Designing a minibinder against a Tsukamurella DUF1707 protein

The target is a DUF1707 domain-containing protein from Tsukamurella, possibly a single domain of it. Its site consists of strands rich in threonine, serine and lysine, bordered by loops bearing tryptophans.

Target sequence: MADSDGIRVGDPERQRAVELLGEAMATGYLTVEEFDQRTHAAYAAANRGELQVLVNDLPIRDRLFPAVPEVADRPVEVLDLEWTTVHRKGVWTVPARLRITGSTGTAKIDFRNADFPYGGVEIDVQVSWSTLKLHLTPTMRVDASGMDYSGWSSLKDKAGPAAGAAGPFLVLRGSASAGSTIQLRR

The binder has 64 residues and meets the site with two helices. Starting sequence: MTVKEQFGIVMQRATETMAEIKGDEELEEQLIDAMEKITDKYIVKYQEEQARLKAASGGSSNNN

Modelled complex:
Amino acid sequence: MADSDGIRVGDPERQRAVELLGEAMATGYLTVEEFDQRTHAAYAAANRGELQVLVNDLPIRDRLFPAVPEVADRPVEVLDLEWTTVHRKGVWTVPARLRITGSTGTAKIDFRNADFPYGGVEIDVQVSWSTLKLHLTPTMRVDASGMDYSGWSSLKDKAGPAAGAAGPFLVLRGSASAGSTIQLRR
Amino acid sequence: MTVKEQFGIVMQRATETMAEIKGDEELEEQLIDAMEKITDKYIVKYQEEQARLKAASGGSSNNN
């Protein structure tokens, strides 16, 4: 939490904060004067913490930077891709955290008939020369902003945006290297 | 030569080729797609190699 508060922001994050402040004013949580004051502060903000404090007393506070639940005490399911292909398909229970790790492997994970007791999943990726094929529900919302790609690795998003705003979150973070690909589809 | 050693050579050649074609988006995509398929084949070859080695080892050790 404290480490993420120091992450620098740019114009896209500042504009997002102003949009949320405008919504708060339109729904009666801010006066015009408060909106103007907080908008000035938003345009001057250098990091996430400075933007977050501007919305902390508003109902939209969790929509600026979606909070990642504390997962330190939750079980982690590990998918080891070392020279193998790993599958998750059909009816299965999605853990709060998956760790996908290895070299020279393939993970094929089909969420379409899965159960989400935690409202989503955080996937910690540490792979090289591997392919991750993630088949999403129409409503799953994806945050891959925490991924680092090196070599000729990439994310291929053929899924497009989620239908609606209520679906389970998929958070991807970690690293993919040496020609790895993460493929999203719906 | 083991399957891993064979694929190590293939991986290095693919990486060198990717560096040579950098900037040609169509060729980069074609190489990525080809390497995904080749990697899948090498995973199978590796698993077959492991199965053969396990069968040979299991037969030998069970007689002791």

All structures are computed rather than measured, as is every verdict on whether a swap strengthens, weakens or maintains binding. Each design is made from the template, meaning the best binder so far.

1. Problem: In the binder's first helix, Phe7 rests against target Trp83, Thr104 and Trp129, and Met11 against Trp129. Does Phe7Tyr with Met11Trp make the binder stick better? Solution: No, predicted binding worsens, and the template stays. Tyr7 keeps the same partners, Trp11 adds packing and a backbone hydrogen bond with target Ala178, and binder Thr15 bonds to target Trp152. However, binder Met35 loses target Trp129, so the added bulk may disturb neighboring packing.

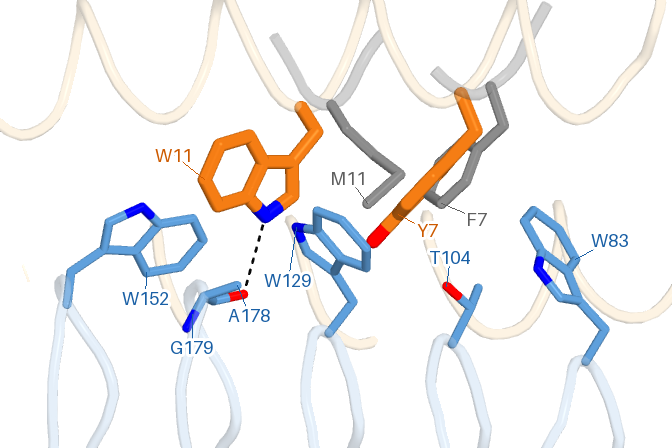
Phe7Tyr and Met11Trp, with old side chains gray, new ones orange, and target residues including Trp83, Trp129 and Ala178 blue. Here and below, any dashes link polar atoms that lie close in one sampled model; a bond that most other predictions lack is treated as absent in the text.

2. Problem: Binder Met11 lies against target Trp129, while Thr15, a turn along, only grazes Trp129 and Trp152. How do Met11Gln and Thr15Asn alter the interaction? Solution: The predicted interaction is enhanced, and this becomes the template. Gln11 still meets Trp129, and Asn15 packs against that ring and hydrogen-bonds to Trp152, although binder Phe7 loses Trp129. Amides may suit these partly exposed rings, but neither swap is tested alone.

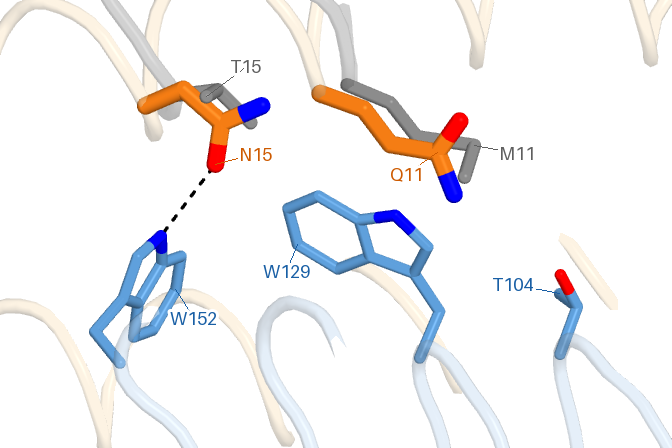
Met11Gln and Thr15Asn beside target Thr104, Trp129 and Trp152.

3. Problem: In the binder's second helix, Ile32 contacts target Trp152, while Glu36 touches target Thr131, forms a salt bridge with Lys133 and hydrogen-bonds to Gln183. Does the Ile32Tyr, Glu36Leu variant gain or lose affinity? Solution: It loses predicted affinity and is dropped. Tyr32 reaches target Trp152, Lys156 and Thr181, hydrogen-bonding to the last, but Leu36 keeps only Thr131. Binder Asn15 also loses its packing with target Trp129, and binder Asp33 its salt bridge to Lys156. These losses may outweigh the tyrosine's new contacts.

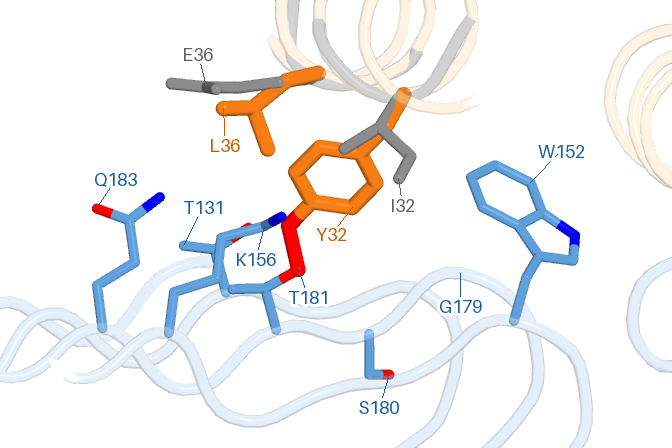
Ile32Tyr and Glu36Leu near target Thr131, Trp152, Lys156 and Thr181, with the old binder overlaid on the new pose.

4. Problem: Binder Gln11 leans on target Trp129. Would the Gln11Leu variant outcompete the template? Solution: No, it is predicted to lose, so Gln11 stays. Leucine also meets Trp129, and the contacts do not explain the difference. Its branched, nonpolar end may fit here less well than a longer chain with a polar tip.

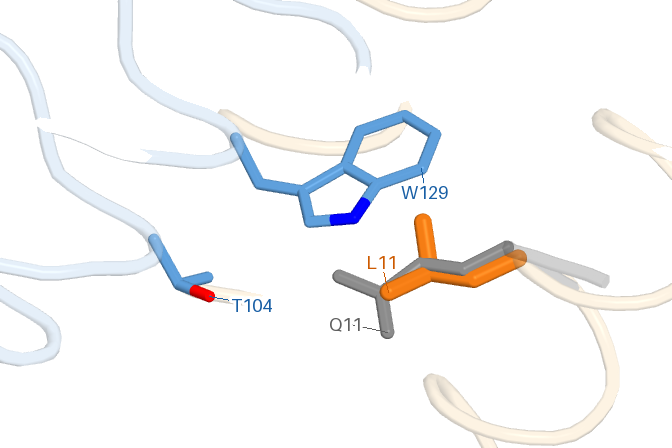
Gln11Leu beside target Thr104 and Trp129.

5. Problem: In the second helix, binder Asp33 forms a salt bridge with target Lys156, and binder Tyr42 brushes target Trp83. Does the Asp33Lys, Tyr42Phe variant retain less affinity than the template? Solution: No, its computed affinity is about the same, and the template stays. Lys33 has no lasting partner, while Phe42 remains marginal. Neither that salt bridge nor the tyrosine hydroxyl appears essential.

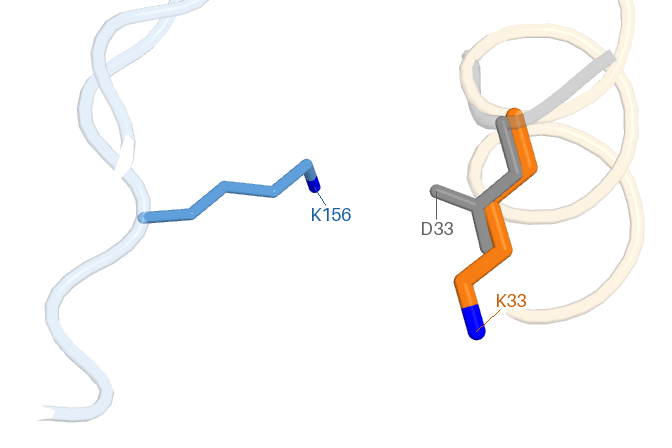
Asp33Lys beside target Lys156.

6. Problem: Binder Asn15 engages target Trp129 and Trp152, and binder Glu36 meets target Thr131, Lys133 and Gln183. Does Asn15Ser with Glu36Leu improve binding? Solution: No, modelled binding is worse, and both swaps are discarded. The shorter Ser15 scarcely reaches either tryptophan, while Leu36 lies against target Thr131 and Thr181 without glutamate's polar bonds. Either loss could be responsible.

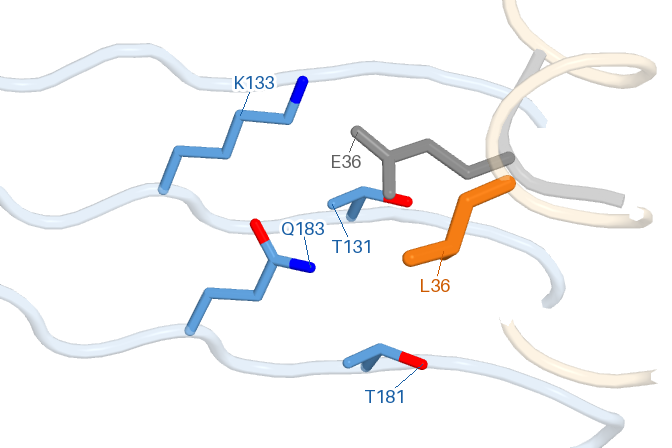
Glu36Leu among target Thr131, Lys133, Thr181 and Gln183.

7. Problem: Binder Asp33 pairs with target Lys156, and binder Glu36 still meets Thr131, Lys133 and Gln183. How do Asp33Glu and Glu36Ile alter the interaction? Solution: It is predicted to strengthen, and both swaps enter the template. Glu33 only skims target Lys158 and Gln183, while Ile36 sits against target Thr131 and Thr181. Both original salt bridges go, so nonpolar packing on the threonines may compensate, though the swaps are not separated. Leucine has the same partners in design 6, so side-chain shape or the accompanying swaps may account for the contrast.

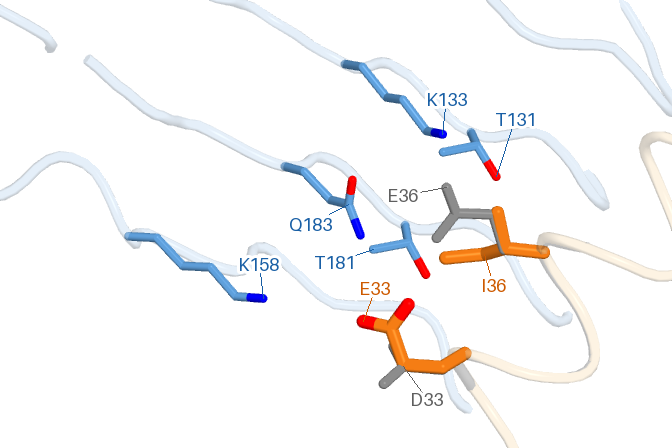
Asp33Glu and Glu36Ile near target Thr131, Lys133, Lys158 and Thr181, with the old binder overlaid on the new pose.

8. Problem: Binder Asn15 touches target Trp129 and hydrogen-bonds to Trp152. Does the Asn15Met variant gain or lose affinity? Solution: It loses computed affinity, so Asn15 stays. Methionine keeps the Trp129 contact but lacks the hydrogen bond, and binder Ile32 loses its contact with target Lys156. A tryptophan ring carries an NH donor, which probably makes asparagine's amide a better partner than a greasy chain.

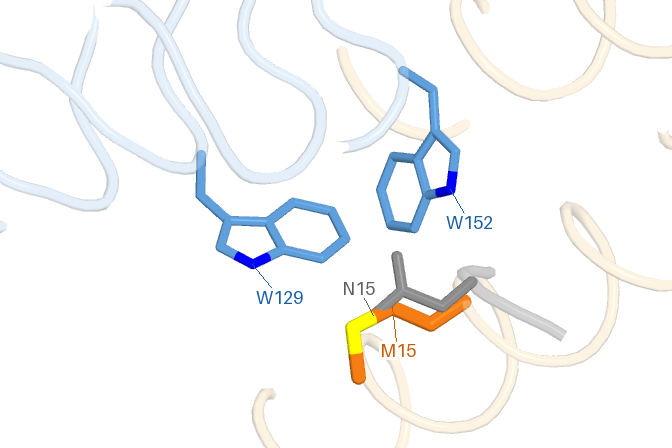
Asn15Met beside target Trp129 and Trp152.

9. Problem: Binder Glu33 makes only glancing contact with target Lys158 and Gln183. Would the Glu33Ala variant outcompete the template? Solution: Plausibly not; the prediction has them evenly matched, and Glu33 stays. Alanine makes no sustained contact, suggesting that the glutamate itself contributes little.

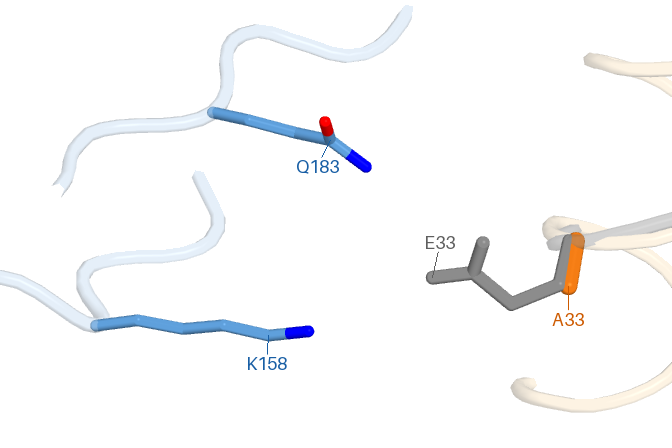
Glu33Ala beside target Lys158 and Gln183.

10. Problem: In the current template, Glu29 of the second helix forms a salt bridge with target Lys156. Does the Glu29Asp variant retain less affinity? Solution: No, it is expected to retain about the same, and the template is unchanged. Asp29 keeps the bridge, perhaps because the flexible lysine can follow a shorter acid.

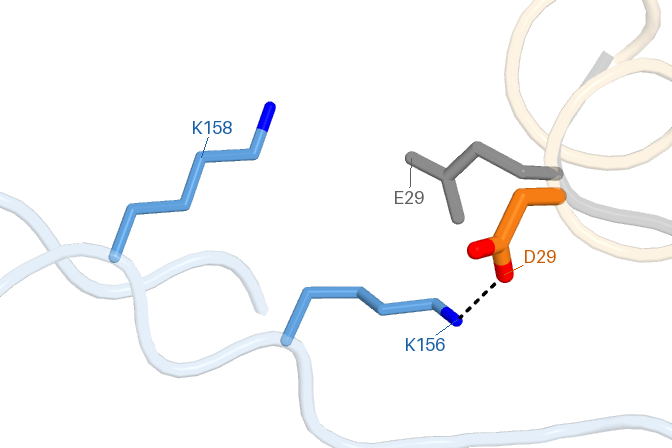
Glu29Asp beside target Lys156 and Lys158.

11. Problem: Binder Gln11 rests on target Trp129. Does Gln11Arg make the binder stick better? Solution: No, predicted binding stays roughly where it is, and Gln11 is kept. Arginine preserves the ring contact and adds a hydrogen bond to target Thr104. Like glutamine, it offers a flexible stem and polar tip, but the cost of ordering and desolvating it may cancel the new bond.

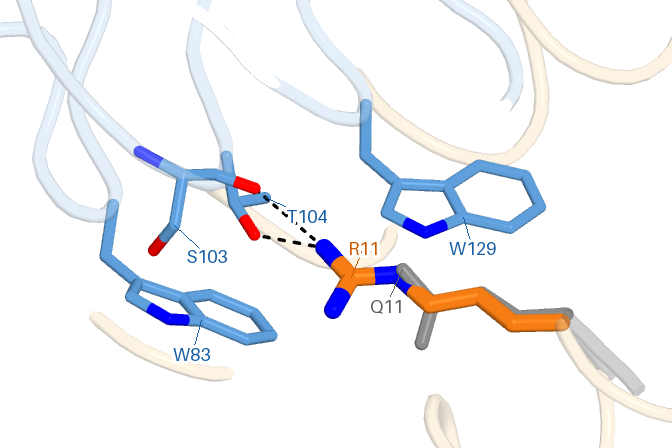
Gln11Arg near target Trp83, Thr104 and Trp129.

12. Problem: Thr39, in the binder's second helix, hydrogen-bonds to target Trp129 in the starting complex but now only grazes Thr104 and Trp129. How does Thr39Ile alter the interaction? Solution: The modelled interaction is enhanced, and Ile39 joins the template. It nestles against target Trp129 and Ser130, while binder Ala14 gains contact with target Trp152. Isoleucine keeps threonine's branching but is larger and nonpolar, so it probably fills space that the hydroxyl uses poorly.

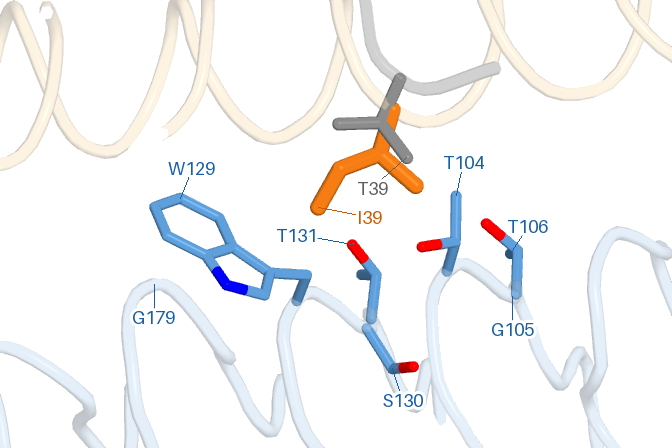
Thr39Ile among target Thr104, Trp129, Ser130 and Thr131.

13. Problem: Binder Glu29 pairs with target Lys156, while binder Glu33 skims target Lys158 and Gln183. Does the Glu29Asp, Glu33Asp variant gain or lose affinity? Solution: Neither; predicted affinity is essentially unchanged, and the template stays. Asp29 nearly lets go of Lys156 and Asp33 takes over the salt bridge, suggesting that either position can supply the charge.

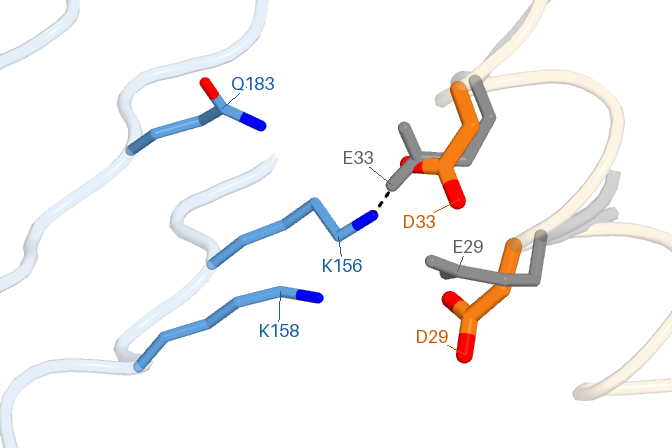
Glu29Asp and Glu33Asp near target Lys156, Lys158 and Gln183.

14. Problem: Binder Glu33 hardly reaches target Lys158 and Gln183, while Tyr46, farther along the same helix, lies against target Trp83. Would the Glu33Trp, Tyr46Ile variant outcompete the template? Solution: No, it is expected to lose and is set aside. Trp33 packs against Lys158 and Gln183, and Ile46 still meets Trp83, but binder Ile43 loses target Thr104. Since position 33 tolerates several other residues, removing the aromatic ring at 46 is a plausible cause, though tryptophan's bulk cannot be excluded.

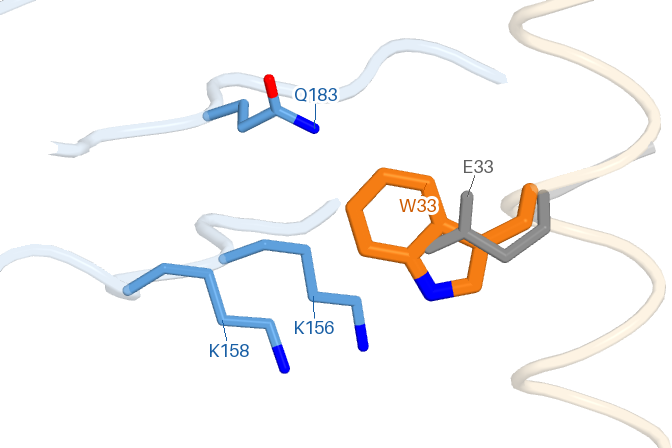
Glu33Trp near target Lys156, Lys158 and Gln183.

15. Problem: Ile43, in the binder's second helix, fits against target Trp83, Thr84, Thr104 and Gly105. Does the Ile43His variant retain less affinity than the template? Solution: Yes, it is predicted to retain far less, so Ile43 stays. Histidine keeps those partners, adds target Thr106, and hydrogen-bonds to target Thr85 and the Thr104 backbone, while binder Ile39 loses target Ser130. Burying a polar ring in a space suited to isoleucine probably costs more than the new bonds repay.

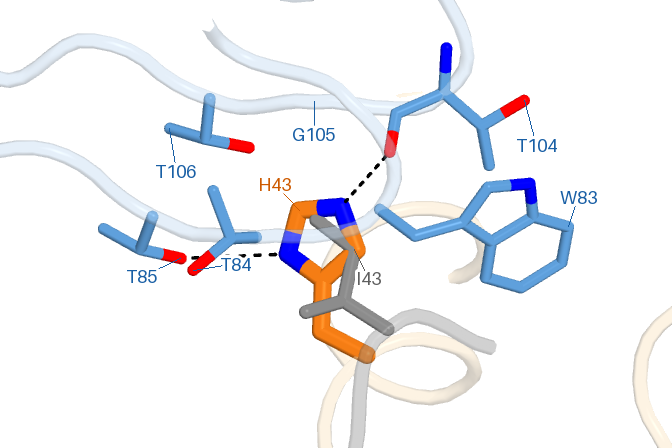
Ile43His among target Trp83, Thr84, Thr85, Thr104, Gly105 and Thr106.

The best binder is design 12, which carries Met11Gln, Thr15Asn, Asp33Glu, Glu36Ile and Thr39Ile. It is predicted to bind far better than the starting binder, and its interface is modelled with confidence.

Final sequence: MTVKEQFGIVQQRANETMAEIKGDEELEEQLIEAMIKIIDKYIVKYQEEQARLKAASGGSSNNN

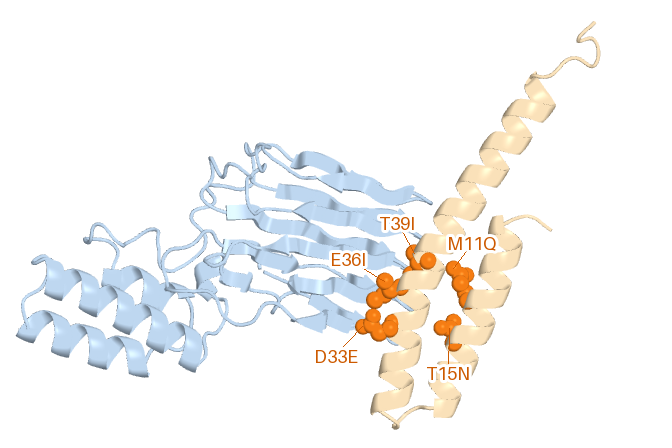
The final complex, with the target pale blue, the binder pale orange and side chains that differ from the start as orange spheres.

The predictions favor a binder that covers the target's loop tryptophans. Binder Lys4, Phe7, Ile43 and Tyr46 surround target Trp83; binder Gln11, Ala14, Asn15, Met35 and Ile39 meet target Trp129; and binder Ala14, Met18, Ile32 and Met35 cover target Trp152. On the first helix, they favor a flexible, polar-tipped glutamine or arginine at 11 and an asparagine at 15 that hydrogen-bonds to Trp152. On the second, they favor branched nonpolar isoleucines at 39 and 43 and, less certainly, 36, alongside Asp40, which hydrogen-bonds to target Thr106. Binder positions 29 and 33 are more forgiving, and an acid at either can pair with target Lys156.

The predictions argue most strongly against histidine at 43, and also against leucine at 11 and methionine at 15. Larger aromatics at 7, 11, 32 and 33, serine at 15, leucine at 36 and isoleucine at 46 are suspect, but appear only in paired swaps. On this surface, added hydrogen bonds do not reliably improve predicted binding, especially when existing packing is disturbed.